# Tuning a minibinder against a mycobacterial MPT63-like protein

The starting design was an 86-residue helical minibinder, and its target was an MPT63-like domain-containing protein from Mycobacteriaceae. Every structure and binding effect described here was predicted, not measured.

Target sequence: MDLRKAAVSAAESLATTVAGVFTPAPASAYPTMSTFGSEQPLCSADGTVGTEWSVSDPQPSDDAMPFPVTGWLWKVVATVTAVHGVTTPIVSDFSARAADGQNYPALDKAPSPPALNPSPLRQGGSATGAVYFDVVGPPPTSVVYNNGVQDLLIWS

Starting binder: SIIREEAERRREELRRLAREDGYSEEEFERALEEVVREMEALAESPDFEEEVLDFLGYMAARARGGRDRVLARFAQELFNRWLESQ

The binder lay across a loop-rich face of the target, mainly using helices 3 and 4. From helix 3, Glu49 formed a salt bridge with target Arg122, and in the following loop Arg64 paired with target Asp108. Along helix 4, Arg69 and Arg73 met target Asp93, Gln76 hydrogen-bonded to target Thr87 and Thr88, and Arg81 paired with target Asp46.

Each mutant was built on, and compared with, the best design so far, called the baseline.

## 1. R67K/Q76E

Against the target, R67K/Q76E made for a better predicted binder. On helix 4, Glu76 kept glutamine's hydrogen bonds to target Thr87 and Thr88, while position 67 had no lasting contact before or after. A carboxylate accepts hydrogen bonds well from hydroxyls and backbone amides, which may suit this site. However, the pose also shifted, and neither substitution was tested alone. Both were carried forward.

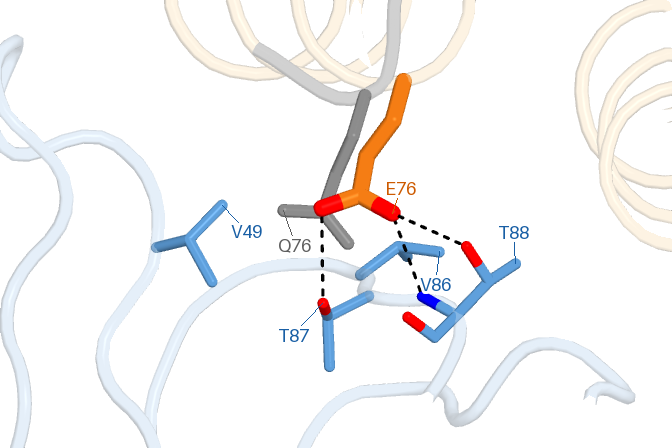
Q76E, with the old side chain in gray, the new one in orange, and target Val49, Val86, Thr87 and Thr88 in blue. Throughout, dashed lines are the polar contacts of just the one model drawn; the text goes by what most predictions agree on, which may be fewer bonds.

## 2. F48L

With F48L, predicted binding improved. Neither side chain at this helix 3 position consistently touched the target. The smaller leucine may have let the helix settle differently: binder Leu53 gained packing against target Pro120, although Ala60 lost contact with target Pro118. Leu48 joined the baseline.

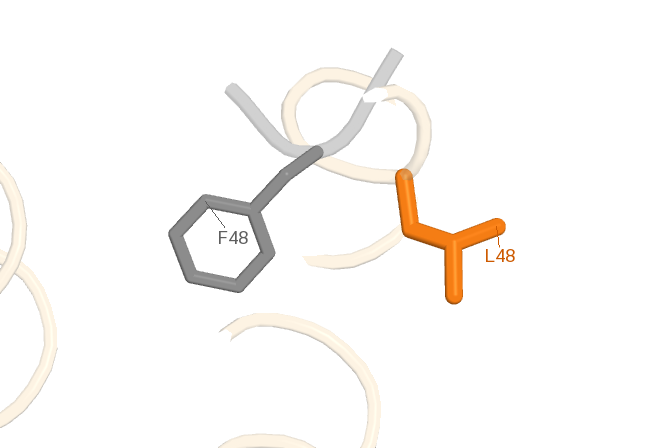
F48L, with no target residue near enough to be shown.

## 3. R10Q

The predicted effect of R10Q was much weaker binding. Position 10, in helix 1, made no stable contact with the target as either residue, so the contacts do not explain the drop. Arginine may help hold the binder's own fold together, and it stayed in the baseline.

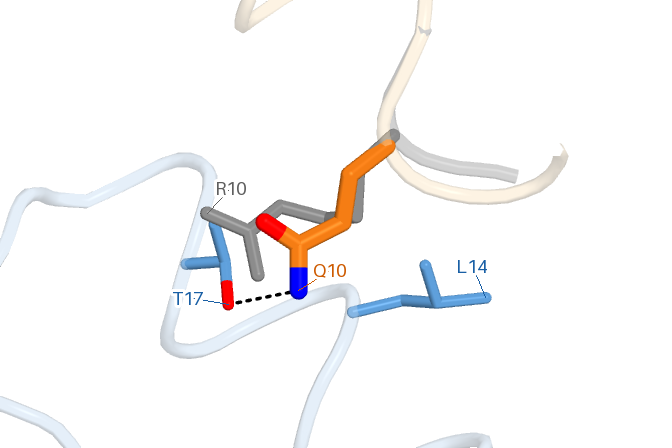
R10Q near target Leu14 and Thr17, with the old binder overlaid on the new pose.

## 4. R64Y/R73M

Carrying R64Y/R73M, the binder was predicted to bind far worse than the baseline. Loop residue Arg64 had only grazed target Asp108 and Lys109. Arg73, on helix 4, had been thoroughly engaged with the target, pairing with Asp93, lying against Ile90 and hydrogen-bonding to Tyr145 and the Thr88 backbone.

Methionine cannot replace those polar interactions, making R73M the likelier culprit. The mutant could not be placed reliably on the target, and both substitutions were dropped.

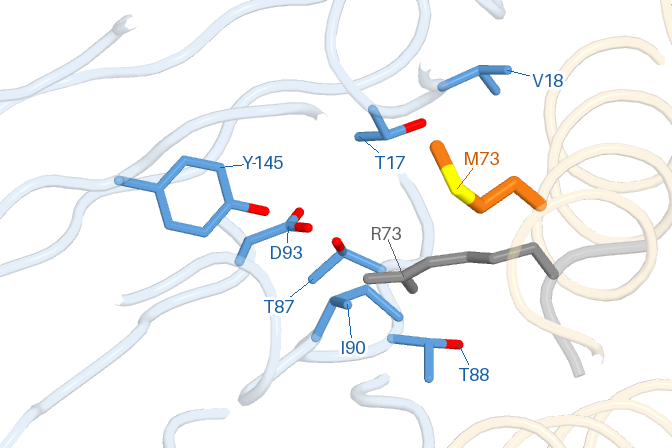
R73M among target residues including Thr88, Ile90, Asp93 and Tyr145.

## 5. E50Y/L56S

Set against the baseline, E50Y/L56S bound far more weakly in the model. Both positions lie on helix 3. Tyr50 gave up glutamate's salt bridge to target Arg122 and found no replacement. Ser56 packed against target Pro120, which leucine had only brushed, while binder Glu76 lost a hydrogen bond to target Thr88. The missing charge pair or poorer packing within the binder could be responsible. Neither change was kept.

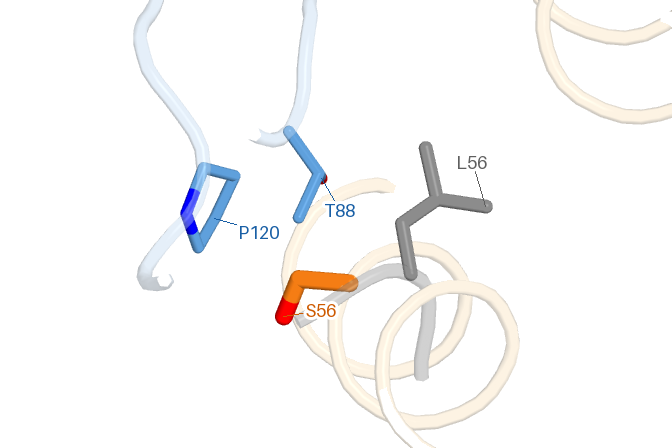
L56S beside target Thr88 and Pro120.

## 6. G65L/E76I

All told, G65L/E76I was predicted to bind more weakly. In the loop, Gly65 had made a backbone hydrogen bond to target Asp108, which Leu65 lacked. Ile76 rested against target Thr88 and Ile90, but its hydrocarbon side chain could not reproduce glutamate's hydrogen bonds, and the binder took a different pose. Packing seemed a poor trade for polar contacts here, and the baseline stood.

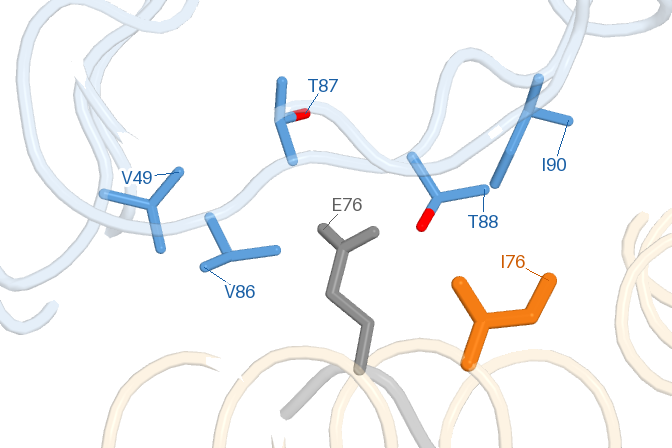
E76I with target Val49, Val86, Thr87, Thr88 and Ile90.

## 7. E13M/A61R

E13M/A61R made for a much worse binder in the prediction. On helix 3, Ala61 had sat against target Pro118, a contact that the long, charged arginine lost. On helix 1, Met13 reached target Val18 and Phe22, where glutamate had had no regular partner. The pose shifted, and this new hydrophobic contact outside the main site apparently did not make up for the disruption. The pair was discarded.

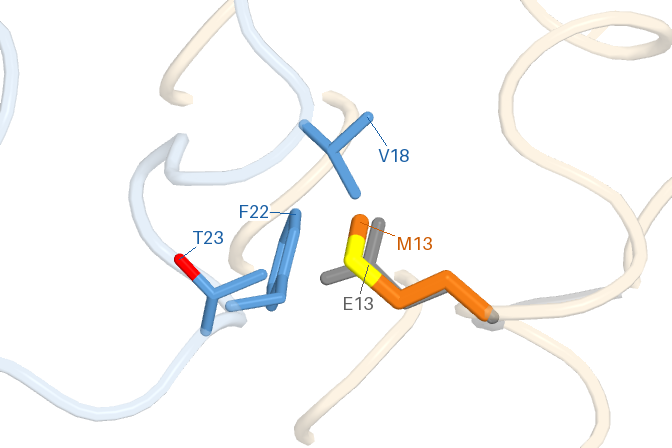
E13M near target Val18, Phe22 and Thr23, with the old binder overlaid on the new pose.

## 8. E38R/G66K

With E38R/G66K, computed binding improved greatly. Position 38, in helix 2, held no lasting target contact either way. At the start of helix 4, Lys66 traded glycine's backbone hydrogen bond to target Asp108 for packing against target Gly148.

Nearby, binder Arg64 regained its salt bridge to target Asp108, and Ala63 and Arg69 regained contacts with target Ser92, though some contacts elsewhere were lost. A better-seated loop is a plausible reason, as is added positive charge near an aspartate-bearing surface. The two substitutions were not separated, and both entered the baseline.

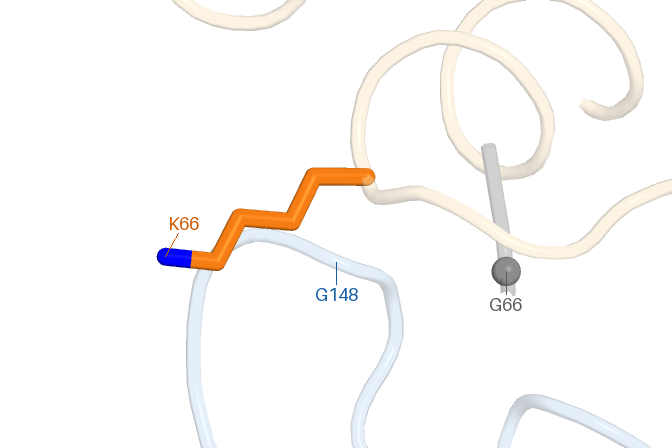
G66K beside target Gly148, with the old binder overlaid on the new pose.

## 9. E13Q/A60F

The expected effect of E13Q/A60F was far weaker binding. Position 13 only skimmed the target before and after. On helix 3, Phe60 kept alanine's contact with target Thr88 and added Ile90, but the binder shifted, losing the Ala61, Ala63 and Arg64 interactions with target Pro118, Ser92 and Asp108, respectively. The ring may have been too bulky for so close an approach. The baseline was retained.

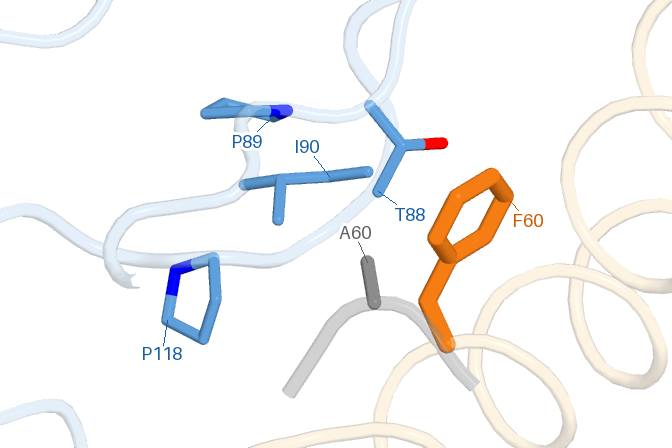
A60F with target Thr88, Pro89, Ile90 and Pro118.

## 10. E13K

Carrying E13K, the binder was predicted to bind about as well as the baseline. Lysine leaned on target Val149, which glutamate had scarcely reached. That a charge reversal mattered so little suggests position 13 is peripheral, and casts more suspicion on A61R and A60F in the earlier pairs. Glu13 stayed.

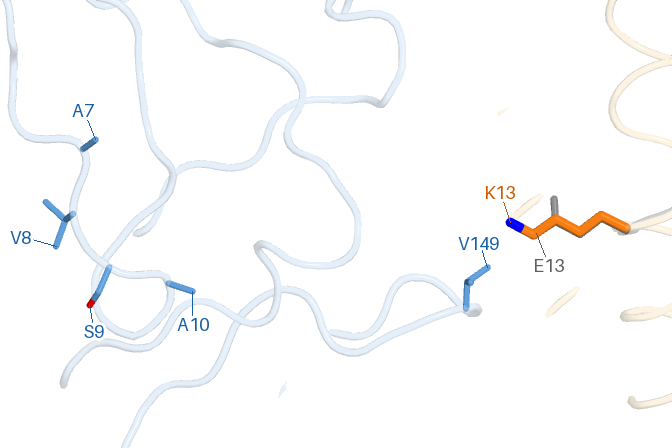
E13K with target Val149 and the stretch from Ala7 to Ala10.

## 11. D68G

Compared with the baseline, D68G bound more weakly in the model. Neither residue at this helix 4 position engaged the target steadily, yet the pose moved. Binder Lys66 slid from target Gly148 to Ser92, and Arg64 lost its salt bridge to target Asp108. Flexible glycine may have loosened the start of the helix, and it was not adopted.

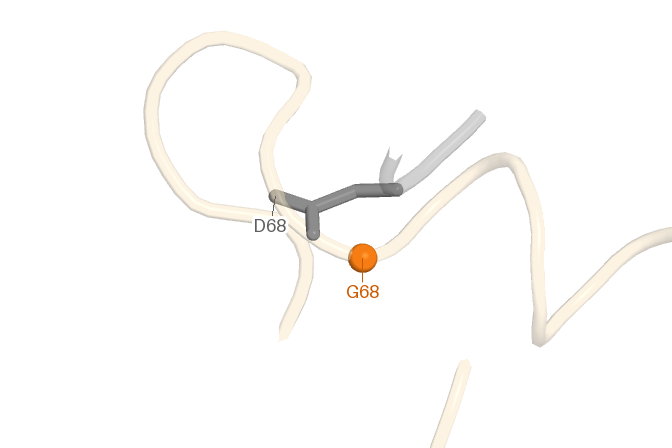
D68G, with no target residue close enough to appear.

## 12. E50G/E76P

Overall, E50G/E76P was predicted to bind much more weakly. Gly50 lost the salt bridge to target Arg122, and Pro76 made only glancing contacts where glutamate had hydrogen-bonded to target Thr87 and Thr88. The pose shifted too. Glycine and proline both tend to destabilize helices, so damage to the fold may have compounded the lost contacts. Both were left behind.

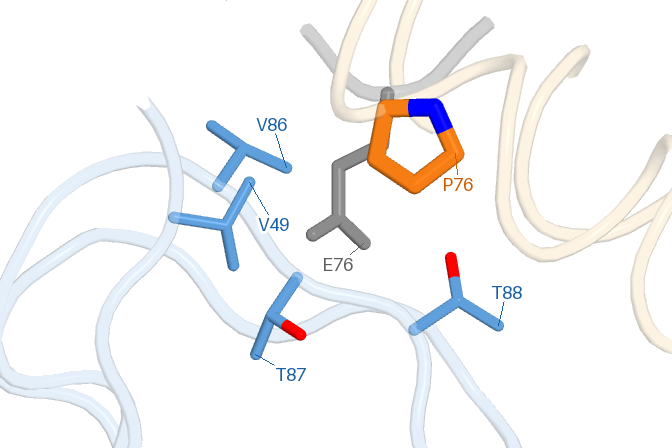
E76P facing target Val49, Val86, Thr87 and Thr88.

## 13. E84I

Against the target, E84I made for a worse predicted binder. Near the end of helix 4, isoleucine preserved the packing against target Thr48 but lost the hydrogen bond to target His84. As this was a lone substitution, it suggests that a polar partner is useful at this edge of the interface. Glu84 was kept.

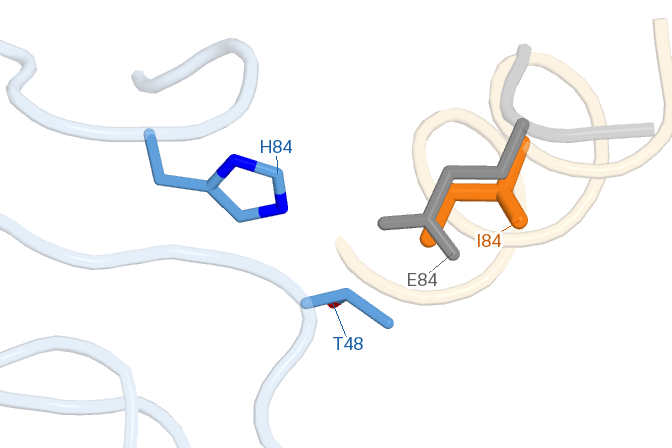
E84I beside target Thr48 and His84.

## 14. R10N/L56T

With R10N/L56T, predicted binding suffered badly. Thr56, like leucine, touched the target only lightly. Asn10 gained a contact with target Val21, and binder Leu14 and Leu17 met target Phe22, in a shifted pose that broke Arg64's salt bridge to target Asp108. Either substitution could be at fault, although replacing Arg10 alone had already been costly. The baseline did not change.

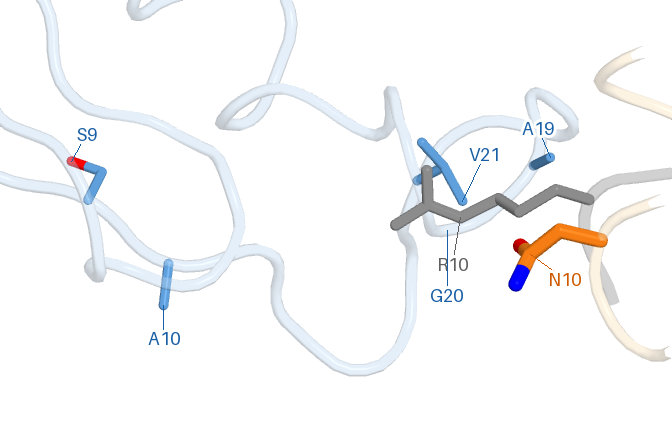
R10N near target residues including Ala19, Gly20 and Val21, with the old binder overlaid on the new pose.

## 15. A63K

The computed effect of A63K was much weaker binding. In the loop, Ala63 had hydrogen-bonded through its backbone to target Ser92, whereas lysine merely brushed target Asp108 and Lys109. The binder shifted, separating Arg64 from target Asp108 and Lys66 from target Gly148. A long side chain probably did not fit the loop's close seating, so Ala63 remained.

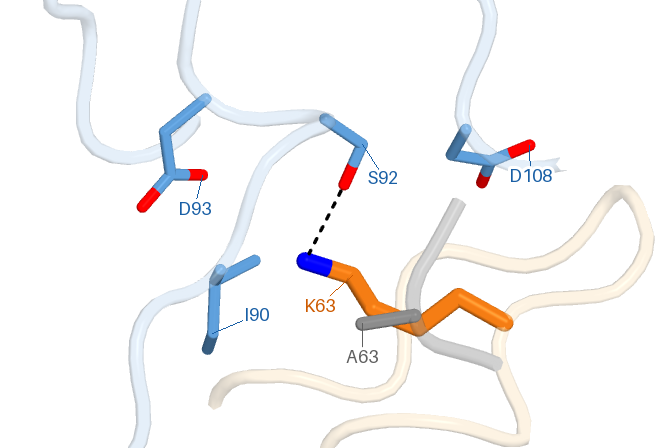
A63K with target Ile90, Ser92, Asp93 and Asp108.

## The best design

Mutant 8 was the best overall. It carried E38R/F48L/G66K/R67K/Q76E and was predicted to bind far better than the starting design, with a confidently modelled interface.

Final binder: SIIREEAERRREELRRLAREDGYSEEEFERALEEVVRRMEALAESPDLEEEVLDFLGYMAARARGKKDRVLARFAEELFNRWLESQ

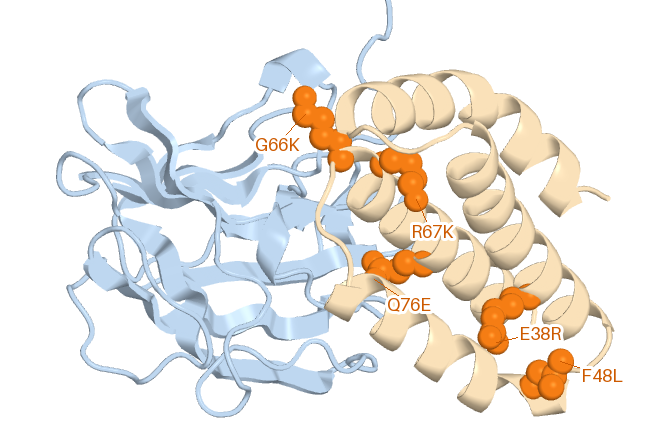
The final complex, with the target in pale blue, the binder in pale orange and the side chains that differ from the start as orange spheres.

## What this target wants from a binder

The predictions favor a largely polar helix 4. Arginines at binder positions 69 and 73 meet target Asp93, and Arg81 meets target Asp46. Position 76 appears to want a hydrogen-bonding side chain such as glutamate for target Thr87 and Thr88, as does position 84 for target His84. Binder Phe79 and Asn80 cover target Val86.

On helix 3 and the following loop, they favor acidic residues at 49 and 50 facing target Arg122, small side chains at 60, 61 and 63, and Arg64 within reach of target Asp108. They also favor Leu48, and Lys66 together with Arg38.

The predictions argue against adding bulk where the binder sits close, swapping polar contacts for hydrophobic ones, and putting glycine or proline into helices. They also support keeping binder Arg10 and Asp68: a residue with no stable target contact is not necessarily free to change.